Side-chain swaps in a minibinder against a winged helix-turn-helix regulator

The target is a winged helix-turn-helix transcriptional regulator from Halobacteria.

Target sequence: MTDPADLSTVADLLADEHAQRILVATSVEPKSKTELAADCDASLQTVSRRVDDLDAADLVREETRARRDGHHDAVYVASLDRFEVRLRDGALEHDVARMDRDTTDELQRLWGKF

Starting binder: NNLVFPLFPNGPPPPPFVVIGEKEAEYLKKGTLEERVKKFEDLLRKNGLSEKATKFFASLFEKFIQ

Predicted structure:
């Protein structure tokens, strides 16, 4: 089974410290690159590059957030639910299960019950 | 039975999970702690993961099986 990114690319991103912090932060709520740079205590350039890497691997998705002044922000939401590996014919295959917005809303409801 | 452990154990619940398939889980469930971690590392390296990625996932696995 082929994924937008191969196993080594996904694994390297998941192992990267900035990528980890971005995925954790964007799993809680949508965040812009500027907000993520502040959260990660890192330069906007560094965070933007990691966000773009995560986006290209489909580990985050971009959404639009309206501002009160009529402008729009690009914000990002973690879409990673599961990283799965299976042995097939002596080699590992991987699968990345991703979440859409409806699934994220469902999980927020479940979180409220804890 | 699969092995399932959190990818970011200190993140908000529920975390994304690492899921190891049933065949791999059976291979990885036997042995001492050290042997099981080494088996997992070797499996990852054999499949092209970098040393950085291998060490990261192995540390998650080690914490899970302790």

All structures and effects on binding described here are computed predictions, and none has been measured in a laboratory.

The first variant applies P15D+P16A+V19S to the starting binder, and predicted affinity rises. The pose shifts, and the binder's second strand pairs with the target's strand in a new register. Binder D15 makes backbone hydrogen bonds with target D81 and F83 and a salt bridge with target R82, while binder position 16 moves from target L80 to F83. Binder V19 lay against target R82 and E84, whereas S19 hydrogen-bonds to target E84 and pairs with V85 and L87. Proline has no backbone NH to donate, so removing it plausibly helps the pairing, though no swap is tested alone. This variant becomes the reference, the design on which new swaps are made until another improves on it.

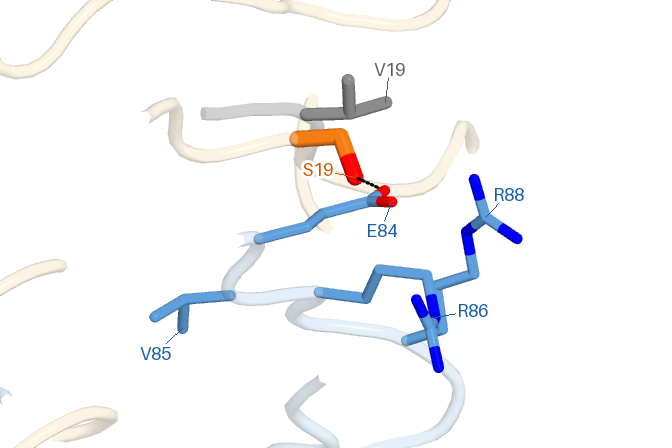
V19S near target E84, V85, R86 and R88, with the old binder laid onto the new pose, the old side chain gray, the new one orange and target residues blue. Only one of the repeated predictions is pictured each time, with dashes for its possible hydrogen bonds; only those that persist from model to model count as bonds in the text.

With P14W+D15S+E24I, predicted affinity falls. In a shifted pose, binder W14 leaves target L80 and D81 for M99, L107 and W111. Binder S15 keeps only the backbone pairing with target D81, and binder I24 lies along target V85, R86, L87 and L92 but gives up hydrogen bonds to the target backbone at D89 and G90. The new hydrophobic contacts apparently do not repay the polar ones lost, and the reference stays.

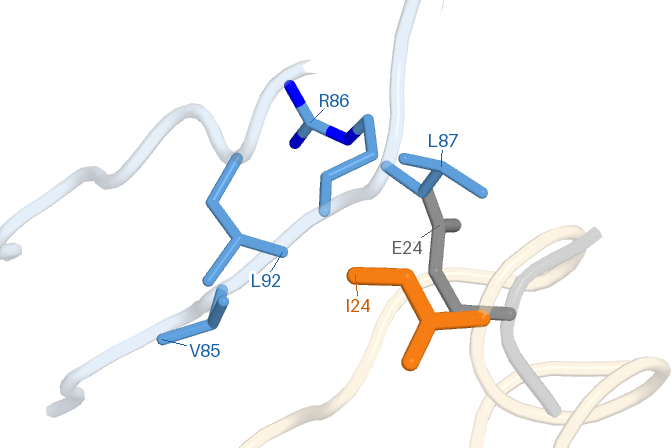
E24I with target V85, R86, L87 and L92, the old binder overlaid on the new pose.

F5L+P9K+A16Y is predicted to bind worse and is set aside. Binder positions 5 and 9 have no lasting contact with the target before or after. The tyrosine reaches target L14 as well as F83, but binder L7 loses target F83 and binder F8 loses target L14. The large ring may simply displace neighbors that already cover this patch.

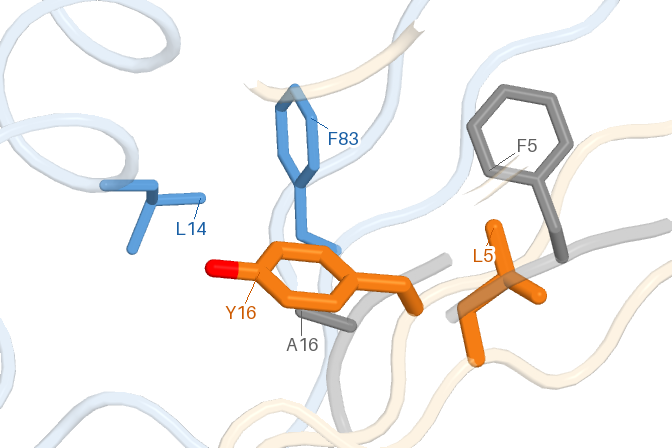
A16Y and F5L with target L14 and F83.

The single swap L33K lowers predicted affinity, so leucine stays. Neither side chain, on the binder's second helix, steadily touches the target, yet binder F8, A16 and F57 lose their contacts with target L14, F83 and V85, respectively. An indirect effect through the binder's own fold is possible.

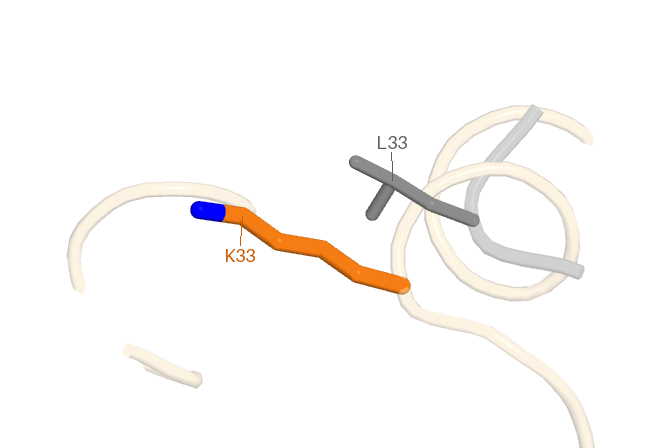
L33K, with no target residue near enough to draw.

Predicted affinity is also lower for F57Y, in the binder's third helix. The phenylalanine rests against target A11 and V85. Tyrosine keeps A11 and hydrogen-bonds to its backbone, but loses V85. This nonpolar site seems to suit a plain ring better than one bearing a hydroxyl, and F57 is retained.

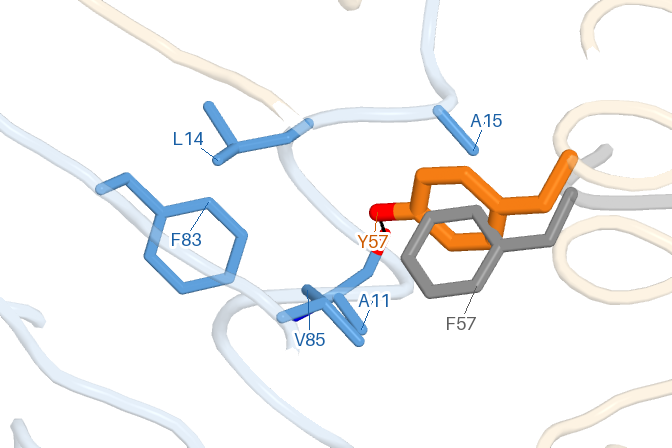
F57Y among target A11, L14, A15, F83 and V85.

P14N+F17L+F56L brings a large fall in predicted affinity. Binder N14 replaces packing with hydrogen bonds to the target backbone at L80 and D81. Binder L17 preserves the strand pairing but no longer reaches target R82, and binder L56 holds target L14 and A15 but loses Q20. Leucine probably covers these surfaces less well than a broad aromatic ring, although the loss cannot be assigned to one swap. None is kept.

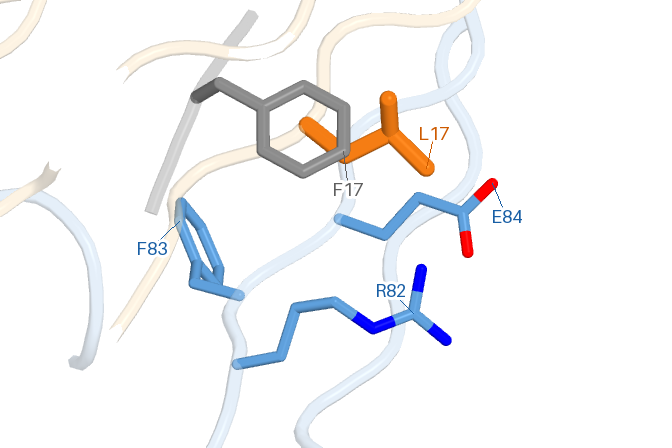
F17L beside target R82, F83 and E84.

E24D shortens an acidic side chain in the binder's first helix, and predicted affinity is higher. Like the glutamate, the aspartate touches target L87 and R88 and hydrogen-bonds to the target backbone at D89 and G90, and it now also sits against D89. A shorter, less flexible side chain may hold this target loop at a smaller cost in freedom of motion. D24 enters the reference.

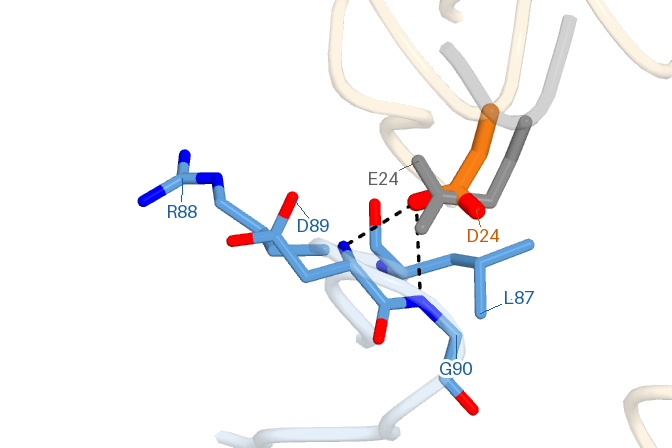
E24D with target L87, R88, D89 and G90.

After F40M, in the binder's second helix, predicted affinity falls sharply. The phenylalanine leans on target L87, while methionine finds no stable partner on the target. Binder L44 and L49 also lose target L92, which suggests that the ring supports a wider hydrophobic cluster. The reference keeps F40.

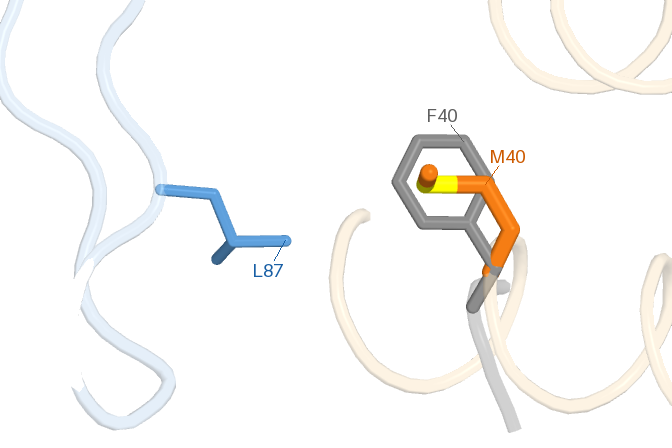
F40M next to target L87.

The variant P13A+P14A+S19L is predicted to bind worse and is dropped. In the binder's loop, A13 loses a backbone hydrogen bond to target S27, while A14 touches target L80 and D81. Binder L19 keeps the strand pairing but trades serine's hydrogen bond to target E84 for packing against E84 and R86. Leucine may be a poor match for these charged neighbors, and losing the prolines may also loosen the loop.

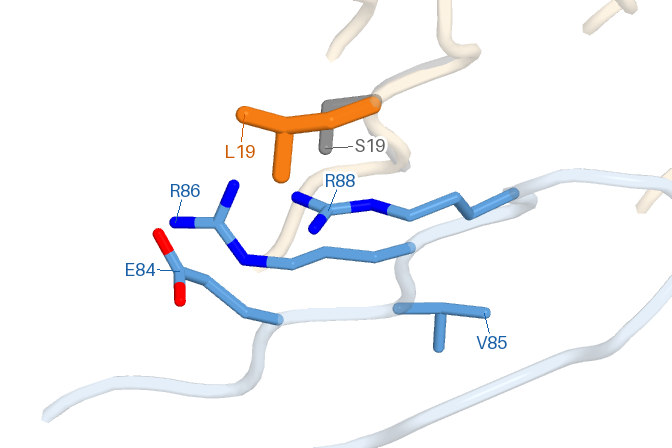
S19L with target E84, V85, R86 and R88.

N1Q+P9Q+P12I leaves predicted affinity about the same. Binder positions 1 and 9 still make no regular contact, and I12 meets target V24 as the proline did. These loop positions appear tolerant of the swaps, but the reference is unchanged.

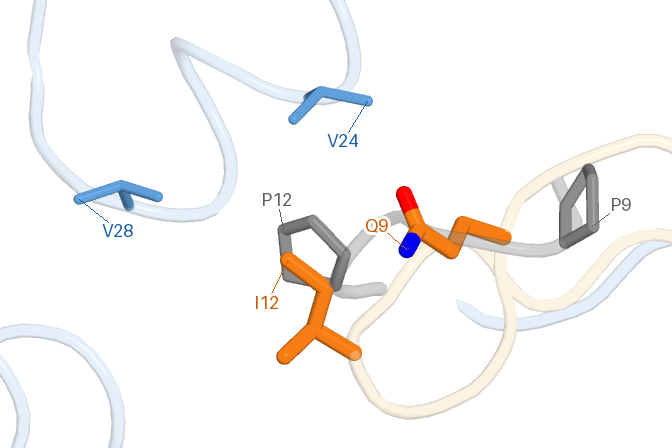
P12I and P9Q with target V24 and V28.

For I20E+L28W+G48D, predicted affinity is far lower. Binder I20 lay against target L87, and glutamate abandons that contact. Binder W28 now reaches target L87, binder D48 only grazes target S8 as glycine did, and the pose shifts. A charge in the hydrophobic cluster is a likely cause, though the bulky tryptophan could contribute. All three swaps are discarded.

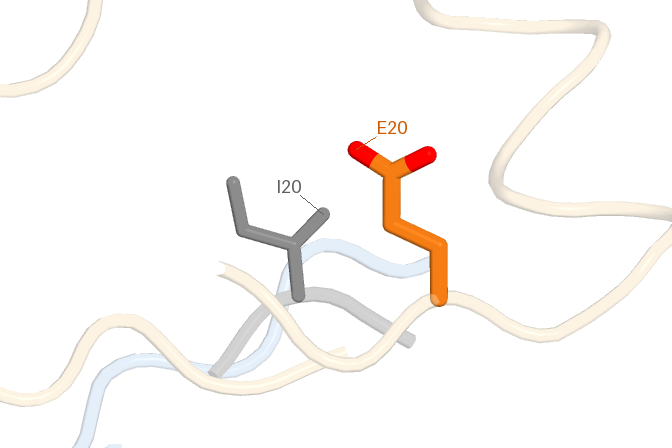
I20E, with the old binder overlaid on the new pose and no target residue near enough to draw.

D15I on its own is predicted to bind worse. The backbone bonds to target D81 and F83 survive, but the salt bridge with target R82 gives way to simple packing. A hydrophobic side chain may be less suitable than a polar one in these charged surroundings, and D15 stays.

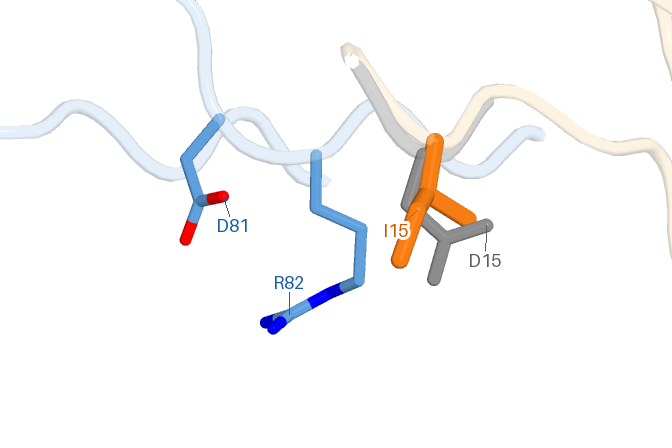
D15I beside target D81 and R82.

Predicted affinity falls steeply with S19A+F40M+F56Y, which is not adopted. Binder A19 loses the side-chain hydrogen bond to target E84, and M40 again lets go of target L87. Binder Y56 gains a hydrogen bond to target Q20 but loses target L14. Since F40M alone causes a large fall, this variant says little about the other two swaps.

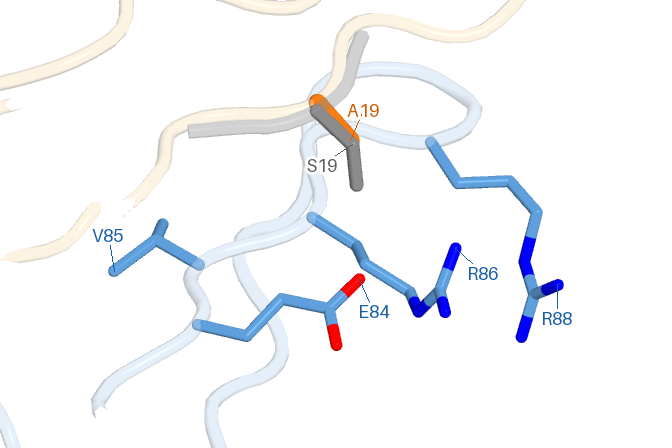
S19A with target E84, V85, R86 and R88.

D15P+F17L+I20K is predicted to bind far worse and is rejected. The binder cannot be placed reliably on the target, so there are no new contacts to interpret. All three swaps lie in the binder's pairing strand. Proline removes a backbone donor, leucine removes the ring that covered target R82 and E84, and lysine puts a charge where isoleucine met target L87. Any of these could disrupt the interface.

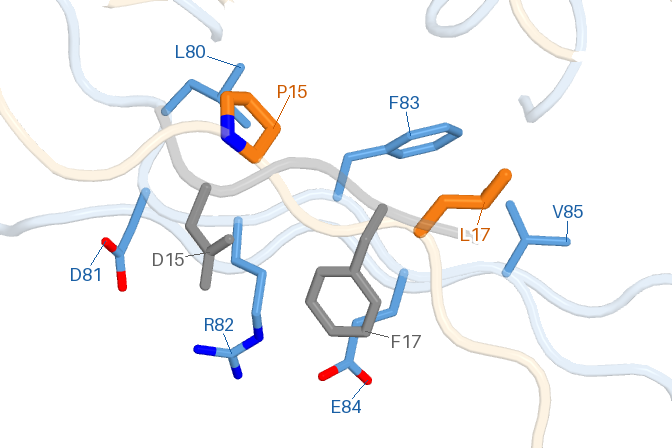
F17L and D15P along target residues L80 to V85.

With S19L+G21W+G48L, predicted affinity is lower, and the reference stands. Binder L19 touches target V85 but loses the hydrogen bonds to target E84, V85 and L87. Binder W21 loses glycine's backbone pairing with target L87, while L48 remains at the fringe of target S8. Bulky residues seem to unzip this end of the strand. Because L19 stayed paired in an earlier variant, the tryptophan is a reasonable suspect.

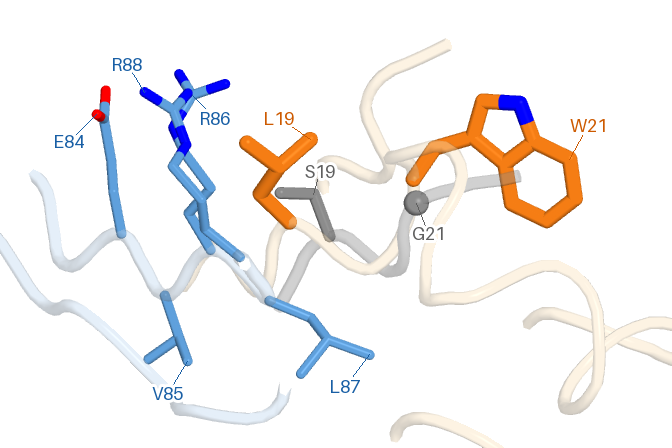
S19L and G21W along target residues E84 to R88.

L49E+K52L+F56Y gives much lower predicted affinity and is not carried forward. Binder E49 keeps target L92 and hydrogen-bonds to H94, but loses target L7. Binder L52 cannot form lysine's salt bridge with target D16, and Y56 again exchanges target L14 for a hydrogen bond to Q20. The added hydrogen bonds appear not to make up for the lost hydrophobic contacts and charge pair.

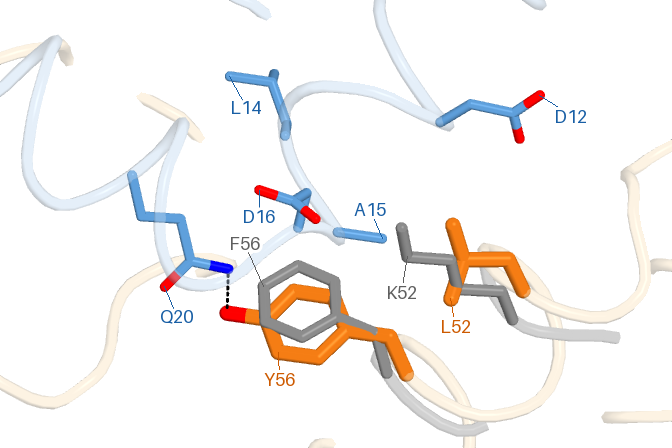
F56Y and K52L with target D12, L14, A15, D16 and Q20.

Predicted affinity is essentially unchanged by D15K+L44N+K52M, so the reference remains. Binder K15 keeps its backbone pairing without the salt bridge to target R82, and N44 largely withdraws from target L92. Binder M52 leaves target A15 and D16 for D12. The contacts do not explain why these losses cost so little, but the result suggests that neither salt bridge is indispensable.

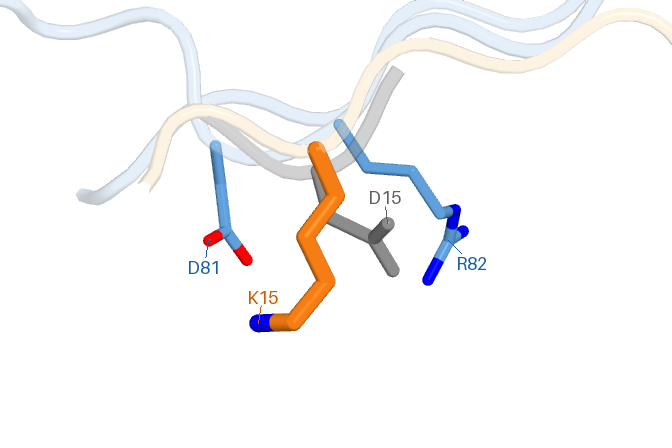
D15K beside target D81 and R82.

N1Q+R45K+L60Q is predicted to bind better. These positions, at the binder's N terminus and in its second and third helices, have no persistent target contact before or after. Elsewhere, binder S19 gains a backbone hydrogen bond to target R88, and binder D15 loses its salt bridge with target R82. The contacts offer no clear explanation, and the benefit may come indirectly through the binder's fold. All three swaps join the reference.

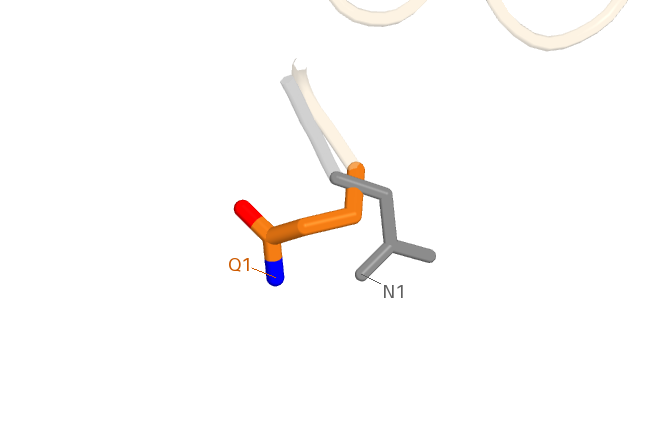
N1Q, with no target residue near enough to draw.

A16V+V18L+A53I enlarges three nonpolar side chains, and predicted affinity falls. Binder V16 adds target L14 to its contact with F83, L18 settles against target V85, and I53 spreads from target A11 to S8 and D12. Meanwhile, binder L7 loses target F83, and binder S19 and S50 lose hydrogen bonds to target R88 and D12, respectively. As with the tyrosine at position 16, extra bulk may push neighbors out of place. The swaps are not kept.

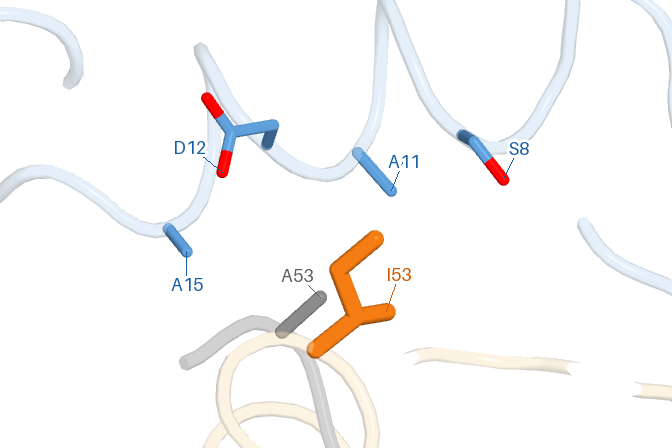
A53I among target S8, A11, D12 and A15.

The best design overall carries N1Q+P15D+P16A+V19S+E24D+R45K+L60Q. It is predicted to bind far better than the starting binder, with a confidently modelled interface.

Final binder: QNLVFPLFPNGPPPDAFVSIGEKDAEYLKKGTLEERVKKFEDLLKKNGLSEKATKFFASQFEKFIQ

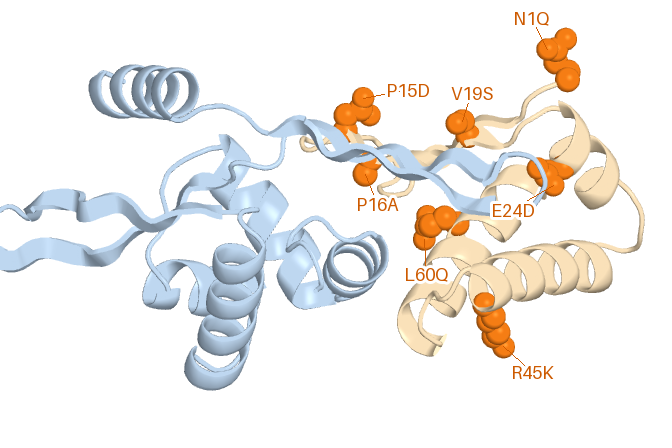
The whole final complex, with the target pale blue, the binder pale orange and side chains that differ from the start as orange spheres.

The predictions favor a binder whose residues 15 to 21 pair, backbone to backbone, with the target strand from D81 to L87. Along that binder segment they favor a polar residue such as aspartate at 15, a small alanine at 16, phenylalanine at 17, serine at 19 facing target E84, and glycine at 21. Beyond it, aspartate at binder position 24 suits the target loop at D89 and G90 better than glutamate does.

Two hydrophobic patches complete the modelled interface. Binder I20 and F40 meet target L87, with binder L49 nearby on target L7 and L92. Binder A53, F56 and F57 cover target A11, L14, A15 and V85. Single swaps support binder D15, D24, F40 and F57, as well as L33 outside the interface, while the other preferences are inferred from combined swaps and are less certain.

The predictions argue against proline in the pairing strand, charges at binder positions 20 and 49, extra bulk at 16, 19, 21 and 53, and replacing the interface phenylalanines with the leucine, methionine or tyrosine tried here. They favor keeping the strand paired and the hydrophobic patches covered over adding contacts that displace existing ones.